# Reading a Two-Helix Interface: A Minibinder on a tRNA Adenine Deaminase

## The site and its chemical problem

The target is tRNA(adenine(34)) deaminase from Haloquadratum walsbyi, and the binder is a minibinder of 71 residues. The site poses a mixed problem. Greasy target residues such as Leu63, Ala66, Met92 and Val98 lie close to two positive charges, Arg58 and Arg78, and to stretches of backbone that can still form hydrogen bonds. A binder has to cover the grease without leaving the polar groups unanswered.

Target sequence: MIDSKFDTFDHEMHMQEALKLARESAARGDEPFGSVLVRDDTVVMRESNHEITESDIRRHPELHLAYRACQAYDSDERAEMVMYTTTEPCPMCAGGMVTAGFDSTVYSVGSDEIAEFTGNEPSVRSANILDGITEITGPLLNDEGRQVHEEYNW

Starting binder sequence: DEEDDDGDNEERFEALVEAIEIARERMRENGDDELIFELFDIAIQINESNFSEEQRLQLYEAIKQFRRLRQ

The predicted pose of the binder on its target:
């Protein structure tokens, strides 16, 4: 449930940008994941997945954005941010996001749905990990998010 | 077929619990920004290990308690 103070944000526009980043990852040869950080209805940071092409698990977009945000913003600033991400954060990324302390995260495709494509479903959902820290909300633009994975052909 | 050696898994689990607790104490004393990034490495290690669901939940809860110290 996204905090009502963000009701005026253009949630769909921000998710569309994350989906574009996911498609860019796929075109590059990475798995199709993309994320953006939004403050005051404006995208302040973007990441697409680079795990395969850079051989670096830290380049999951959610984890990398959390890391970069900790470098660039203090905790009060991060607490005013919403992450829009194409796939519900995996447990590793959620673990790192605990440190970042974003107010909310909105996903397009849930962990249970991604399992239909990858065969892997995490035993712990990100909402459990981030409970009391970051609100996890979804799905948003689910049909478009699922299409990205269908086109990738896992 | 089976997870990694239970002994190694338990040692790794306990080491991560200790690492999280040390980071919490250092943060309380010094406010060291480098400690924040150690927690990112711990999240990666949890992911790469063959911990049980119970062990993973305990480690994530320990990380979450770290966040409360910052408030």
């Amino acid at each position: 449930m996204i905090d009502s103070k963000f009701d005026t944000f253009d949630h769909e526009m921000h998710m569309q940008e994350a989906l574009k980043l996911a498609r860019e990852s796929a075109a590059r040869g990475d798995e199709p994941f993309g994320s953006v950080l939004v403050r005051d209805d404006t995208v302040v940071m973007r990441e697409s997945n680079h795990e395969i092409t850079e051989s670096d698990i830290r380049r999951h977009p959610e984890l990398h954005l959390a890391y970069r945000a900790c470098q660039a913003y203090d905790s009060d600033e991060r607490a005013e941010m919403v992450m829009y991400t194409t796939t519900e954060p995996c447990p590793m990324c959620a673990g790192g996001m605990v440190t970042a302390g974003f107010d909310s995260t909105v996903y397009s495709v849930g962990s249970d749905e991604i399992a239909e494509f990858t065969g892997n479903e995490p035993s712990v959902r990100s909402a459990n990990i981030l409970d009391g820290i970051t609100e996890i909300t979804g799905p948003l633009l689910n049909d478009e998010g699922r299409q990205v994975h269908e086109e990738y052909n896992w | 077929d089976e997870e990694d050696d239970d002994g190694d898994n338990e040692e790794r689990f306990e080491a991560l619990v200790e690492a999280i607790e040390i980071a919490r104490e250092r943060m309380r004393e010094n406010g060291d920004d480098e400690l924040i990034f150690e927690l990112f490495d711990i999240a990666i290690q949890i992911n790469e290990s063959n911990f049980s669901e119970e062990q993973r939940l305990q480690l994530y809860e320990a990380i979450k308690q770290f966040r409360r110290l910052r408030q």

The binder meets this surface with helix 2 and helix 3. In helix 2, Phe40 sits among Leu63, Ala66, Tyr67, Cys70, Gly96 and Thr99 of the target, while Asp41 forms a salt bridge with Arg58. In helix 3, Tyr60 covers Pro91, Gly95 and Ile129, and Lys64 hydrogen-bonds to target backbone.

Structures and binding effects alike are calculated here; nothing has been measured. Each variant is compared with the parent sequence, meaning the best-predicted design so far, and a mutation is kept only when its variant becomes the new parent.

## Along helix 2 and the start of helix 3

The first variant is Ile36Gln + Leu57Trp. In the parent sequence, Ile36 of helix 2 touches the target's Cys70 and Thr99, and Leu57 of helix 3 touches Val124. The modelled interaction gets weaker, and the parent stands. The model no longer places the binder with confidence, so there are no new contacts to read. Tryptophan's bulk may be hard to fit at 57, but the pair cannot be separated.

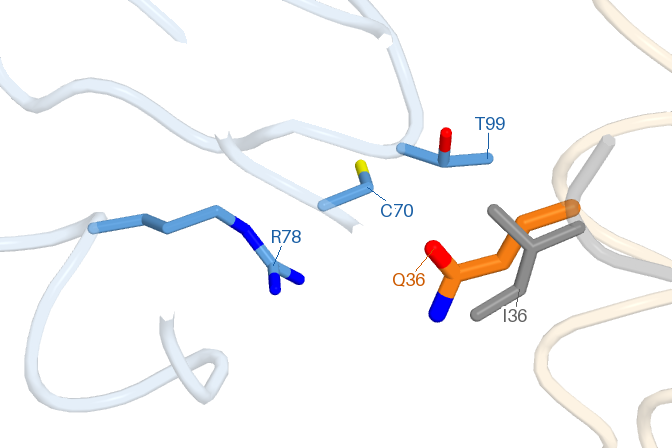
Ile36Gln near target residues Cys70, Arg78 and Thr99, with the old side chain in gray, the new one in orange and the target in blue. Dashes in these pictures mark polar contacts in a single prediction; the text goes by what most predictions agree on, which may be fewer bonds.

Next comes Ile44Val + Glu53Ala. Ile44 of helix 2 packs against Arg58, Leu63 and Met92, and Glu53, at the start of helix 3, rests on Ser123. This time the modelled interaction gets stronger, and both mutations enter the parent sequence. Yet Val44 keeps only Arg58, and Ala53 just grazes Ser123 and Val124. The contacts thin out, so they do not explain the gain.

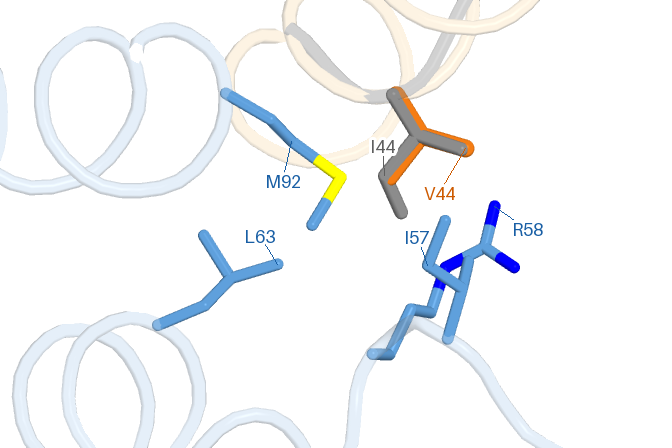
Ile44Val near target residues Ile57, Arg58, Leu63 and Met92.

Phe37Tyr + Val44Phe follows. Phe37 lies against the target's Tyr67, and Val44 against Arg58. The modelled interaction gets weaker, so neither mutation is kept. Tyr37 still meets Tyr67, Phe44 reaches Ile57 as well as Arg58, and the binder's Leu57 gains Asn128. More contact comes with a poorer prediction, and the contacts do not say why.

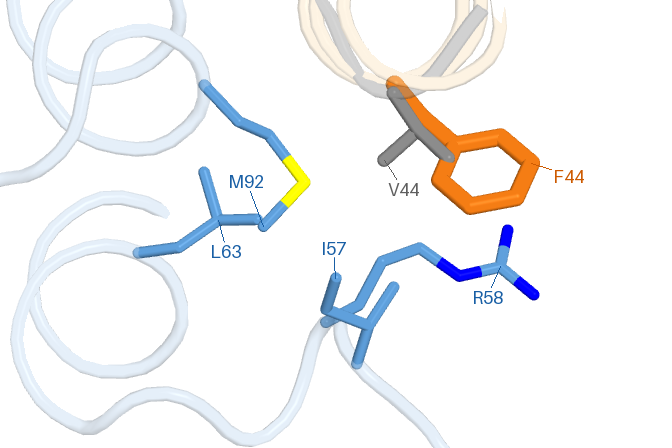
Val44Phe near target residues Ile57, Arg58, Leu63 and Met92.

The next variant, Leu57Phe + Arg67Lys, stays within helix 3. Leu57 packs on Val124; Arg67 packs on Val98 and Thr99 and hydrogen-bonds to the backbone of both. The modelled interaction gets weaker again, and the parent is unchanged. Phe57 trades Val124 for Asn128. Lys67 keeps its packing but only the Thr99 hydrogen bond, and its charge now lies near the target's Arg78. That repulsion probably costs something, though Leu57Phe may share the blame.

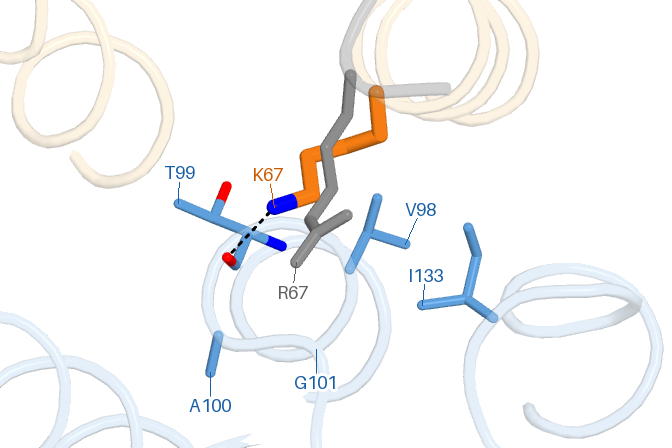
Arg67Lys near target residues Val98, Thr99, Ala100, Gly101 and Ile133.

## The middle of the two helices

Asp32Asn + Phe40Ala pairs a loop residue that has no steady target contact with the phenylalanine that touches six target residues. The modelled interaction gets weaker, and the parent sequence is retained. The whole binder shifts. Ala40 meets only Leu63 and Met92, the salt bridge between Asp41 and Arg58 disappears, and Ala43 and Val44 lose their contacts, while Ile36 and Phe37 pick up new ones. Losing a large aromatic side chain is the likely main cause, although Asp32Asn came along with it.

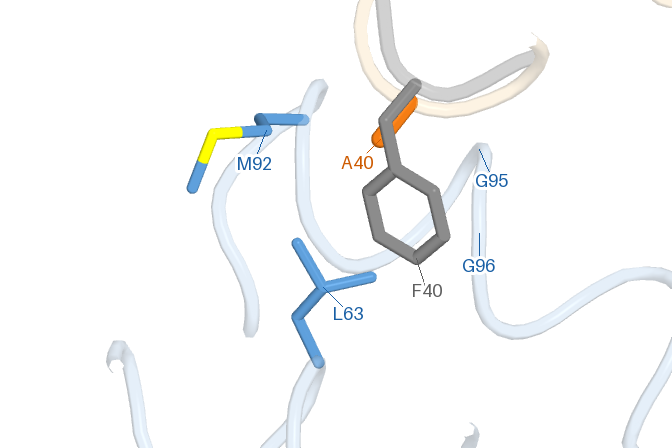
Phe40Ala near target residues Leu63, Met92, Gly95 and Gly96, with the old binder laid onto the new pose.

Ile63Phe is a single mutation in helix 3, where Ile63 packs on Val98. The modelled interaction gets stronger, and Phe63 joins the parent sequence. The larger side chain covers Gly95 as well as Val98. Nearby, Val44 gains Ile57 and Leu57 gains Asn128, while Ala43 loses Gly95 and Tyr60 loses a hydrogen bond to the backbone of Pro91. The extra greasy surface plausibly outweighs those losses.

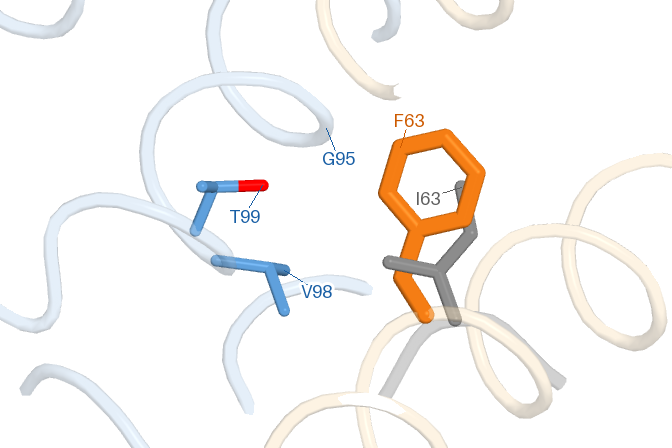
Ile63Phe near target residues Gly95, Val98 and Thr99.

Glu2Asn + Ile36Gln returns to position 36, where Ile36 touches Cys70 and Thr99; Glu2, in a loop, has no steady target contact. Here the modelled interaction gets stronger, and both mutations are carried forward. Gln36 keeps the same two neighbors, Asn2 still touches nothing steadily, and Arg67 loses its hydrogen bond to the backbone of Val98. A polar side chain may suit Thr99, but the contacts do not account for the gain, and either mutation could be responsible.

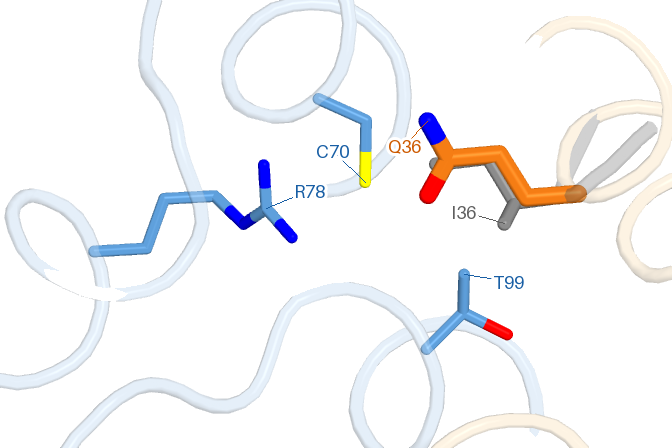
Ile36Gln near target residues Cys70, Arg78 and Thr99.

## Lys64 and the 129–133 stretch

Asn47Asp + Lys64Glu changes one residue in each helix. Asn47 packs on Met92. Lys64 hydrogen-bonds to the backbone of the target's Ile129 and Asp131 and packs on Ile133. The modelled interaction gets much weaker, and the parent stays in place. No trustworthy placement remains. Glu64 would bring a negative charge toward Asp131, a likely penalty, but Asn47Asp is not ruled out.

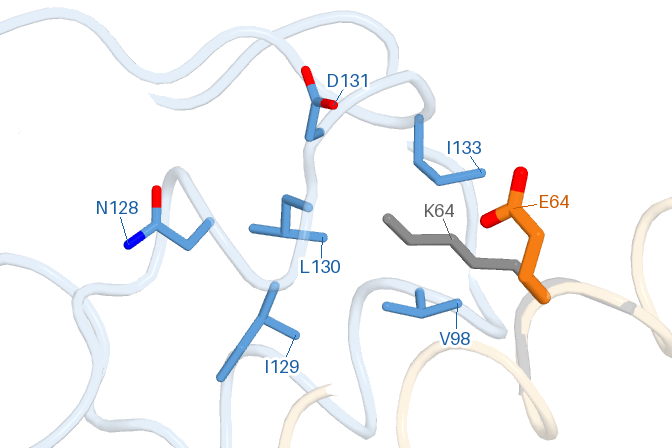
Lys64Glu near target residues Val98, Asn128, Ile129, Leu130, Asp131 and Ile133, laid onto the earlier design's pose.

Asp41Ser + Lys64Gln removes two charges, one from the salt bridge with Arg58 and one from the lysine just described. The modelled interaction again gets much weaker, and neither mutation is adopted. The binder's position is once more uncertain. Serine cannot replace aspartate's charge opposite Arg58, which probably matters, but the effect of Lys64Gln cannot be told apart from it.

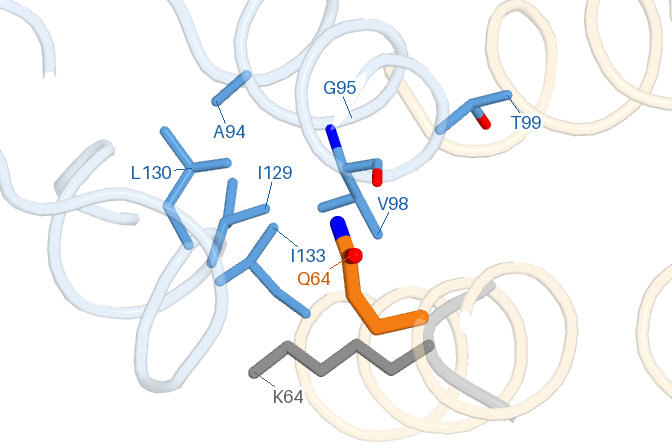
Lys64Gln near target residues Ala94, Gly95, Val98, Thr99, Ile129, Leu130 and Ile133, laid onto the earlier design's pose.

In Gln36Asp + Lys64Ala, Gln36 starts from its contacts with Cys70 and Thr99, and Lys64 from its backbone hydrogen bonds and Ile133. The modelled interaction gets far weaker, so the parent does not change. Asp36 has no steady contact, and Ala64 only brushes Val98, Ile129 and Ile133. New contacts from Asp32 to Ser75 and from Tyr60 to Met92 do not compensate. Alanine is too short and nonpolar to replace lysine's hydrogen bonds, a probable part of the loss.

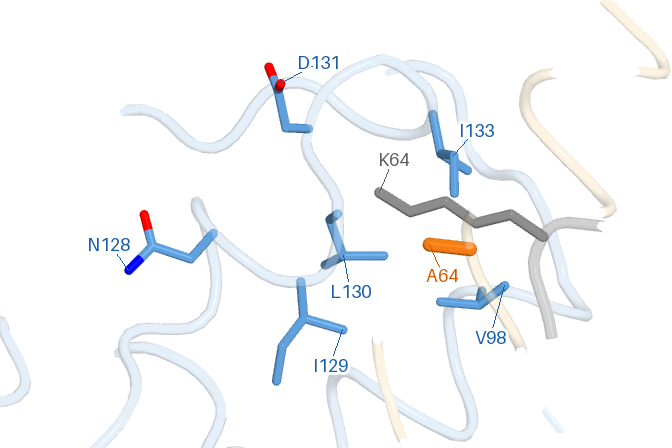
Lys64Ala near target residues Val98, Asn128, Ile129, Leu130, Asp131 and Ile133.

## Met92, Val124 and the Tyr67 patch

Asn47His + Arg56Leu works at two edges. Asn47 packs on Met92, and Arg56 of helix 3 only skims Ser123 and Val124. The modelled interaction gets stronger, and His47 and Leu56 both enter the parent sequence. His47 now covers Ile57 and Met92, Leu56 settles against Val124, and Arg67 regains its hydrogen bond to the backbone of Val98. Greasy leucine is a natural match for valine, but the two mutations share the credit.

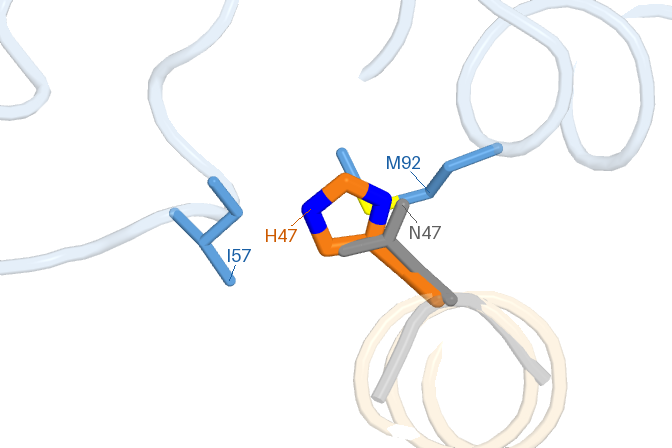
Asn47His near target residues Ile57 and Met92.

Phe37Met stands alone. Phe37 touches Tyr67, Cys70 and Gln71. The modelled interaction gets weaker, and phenylalanine stays. Met37 holds on to Tyr67 but loses the other two, which suggests that methionine fills this place less well than an aromatic ring.

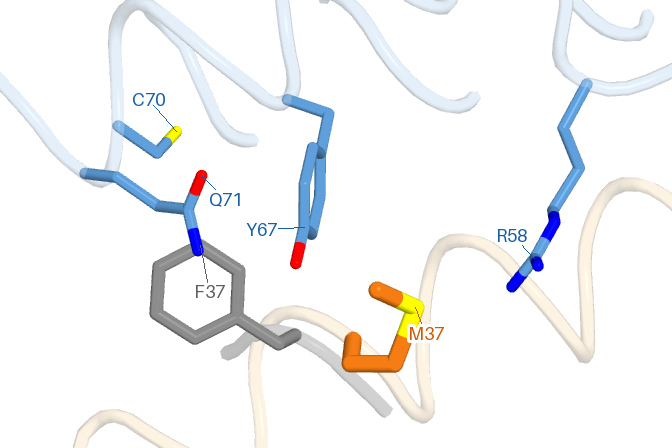
Phe37Met near target residues Arg58, Tyr67, Cys70 and Gln71.

Phe37Tyr + Arg70Ala tests the same position together with Arg70 of helix 3, whose positive charge lies near the target's Arg78. The modelled interaction gets much weaker, and the parent survives intact. The binder has no reliable placement. Removing Arg70 should ease a repulsion, so that idea does not explain the result; the hydroxyl of Tyr37 may be unwelcome, but this remains open.

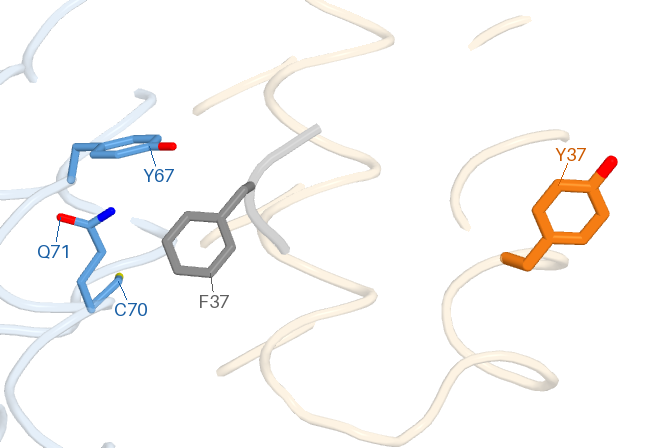
Phe37Tyr near target residues Tyr67, Cys70 and Gln71, laid onto the earlier design's pose.

## Helix 1, Asp41 and the outer face

Gly7Ala + Phe13Ser lies in helix 1, where neither residue has a steady target contact. The modelled interaction gets weaker, and neither mutation is kept. The new residues touch nothing steadily either, so the interface offers no explanation. Replacing greasy Phe13 with polar serine may disturb the binder's own packing.

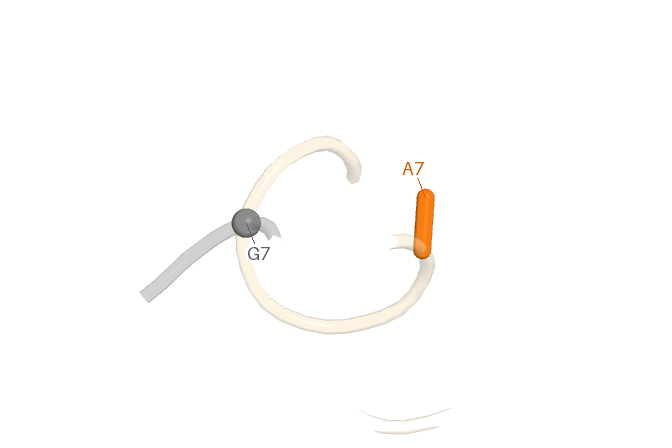
Gly7Ala, with the old binder laid onto the new pose and no target residue close enough to be drawn.

Asp41Trp + Val44Gln alters neighbors on helix 2: Asp41 with its salt bridge to Arg58, and Val44 with its packing on Ile57 and Arg58. The modelled interaction gets far weaker, and the parent holds. No dependable pose emerges. Tryptophan cannot supply the lost negative charge, a likely contributor, though Val44Gln changes too.

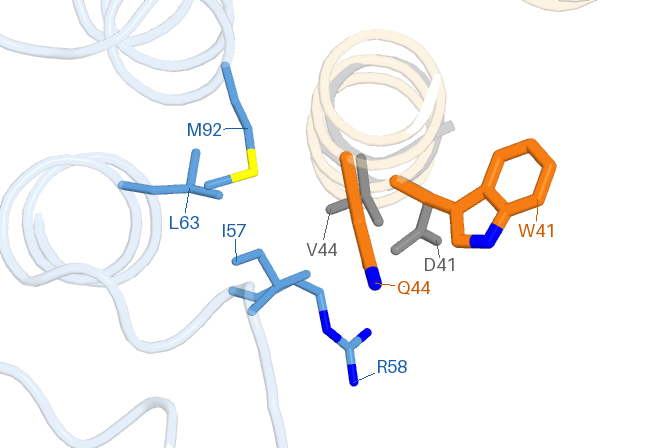
Asp41Trp and Val44Gln near target residues Ile57, Arg58, Leu63 and Met92.

Asn30Thr + Leu57Met combines a helix 1 residue without steady target contact and a helix 3 residue that packs on Val124 and Asn128. The modelled interaction gets stronger, and both mutations are carried forward. Met57 keeps its two neighbors and adds Ile129, while Thr30 still touches nothing steadily. The longer methionine plausibly helps, but Asn30Thr is not excluded.

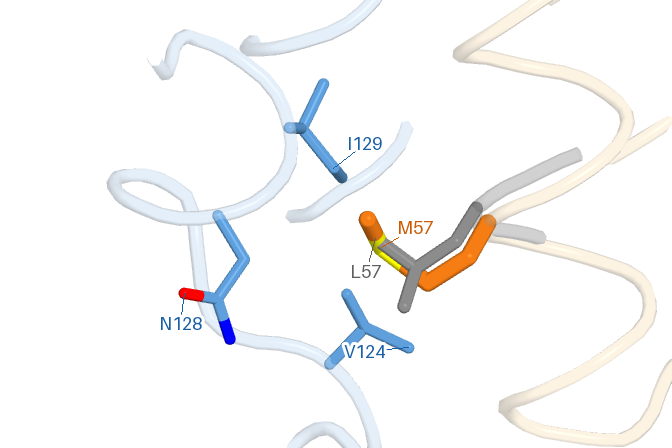
Leu57Met near target residues Val124, Asn128 and Ile129.

Gln65Glu changes a helix 3 residue with no steady target contact. The modelled interaction stays about the same, and glutamine remains. Glu65 makes no steady contact either, consistent with a position that matters little to the interface.

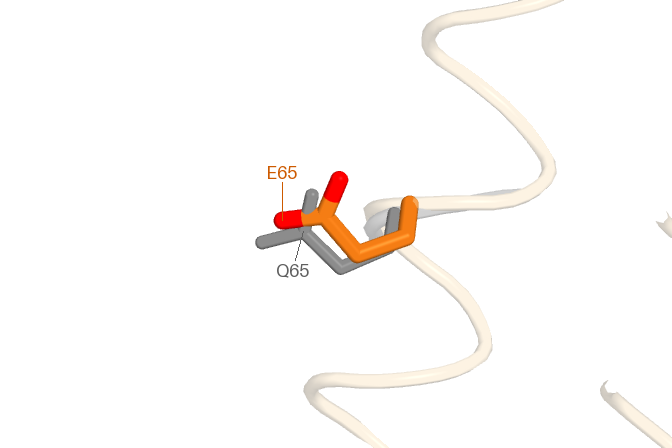
Gln65Glu, with no target residue close enough to be drawn.

Asp41Pro changes only the residue that pairs with Arg58. The modelled interaction gets much weaker, and aspartate is retained. The model loses its confident placement. Proline carries no charge and tends to disrupt helices, so either effect, or both, may be at work.

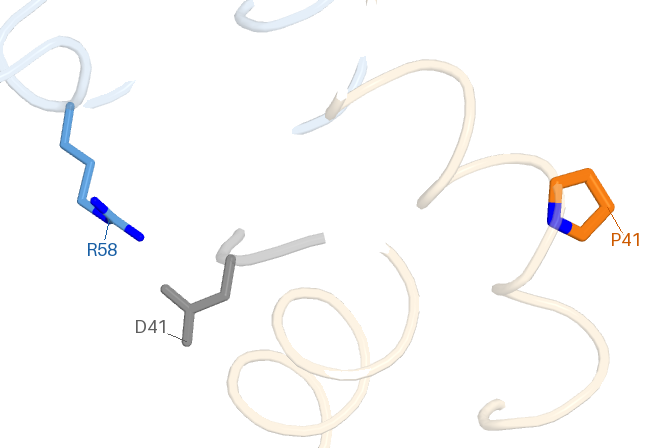
Asp41Pro near target residue Arg58, laid onto the earlier design's pose.

The best-predicted design is therefore the parent sequence formed by Asn30Thr + Leu57Met, and its modelled interaction is far stronger than that of the starting design.

Final binder sequence: DNEDDDGDNEERFEALVEAIEIARERMRETGDDELQFELFDIAVQIHESNFSAEQLMQLYEAFKQFRRLRQ

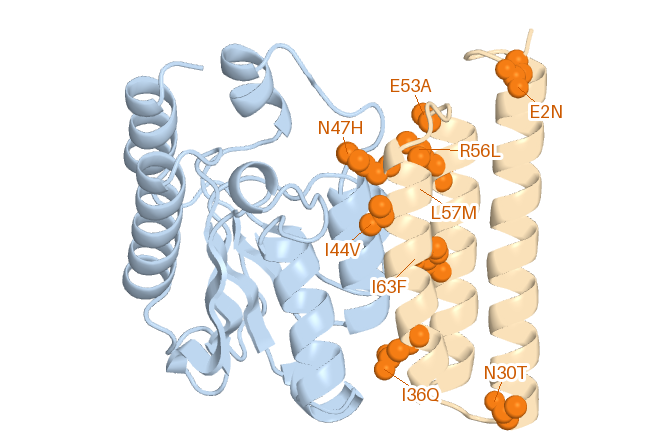
The whole final complex, with the target in pale blue, the binder in pale orange and the side chains that differ from the start as orange spheres.

## What this target wants from a binder

The predictions favor a greasy, partly aromatic center framed by a few exact polar contacts. On helix 2, position 40 appears to want phenylalanine, and position 37 does too: methionine alone is predicted to be weaker, and tyrosine fares poorly in both of its pairings. Position 41 calls for aspartate opposite the target's Arg58; serine, tryptophan and proline all come out far weaker, and proline does so alone. Valine is the favored choice at 44, glutamine at 36 and histidine at 47, although each arrived with a partner.

On helix 3, phenylalanine at 63 has the clearest support, since it was tested alone. Methionine at 57 and leucine at 56 suit the greasy area around Val124, again with shared credit, while tryptophan and phenylalanine at 57 belong to weaker pairs. Lysine at 64 looks important for the backbone of Ile129 and Asp131: glutamate, glutamine and alanine all accompany large predicted losses, though never alone. Arginine is the safer choice at 67.

What to avoid, on this evidence, is losing the negative charge opposite Arg58, trimming the aromatic center, or giving up the lysine at 64. Contact counting is also a poor guide by itself, because some predicted gains came with fewer contacts and some losses with more.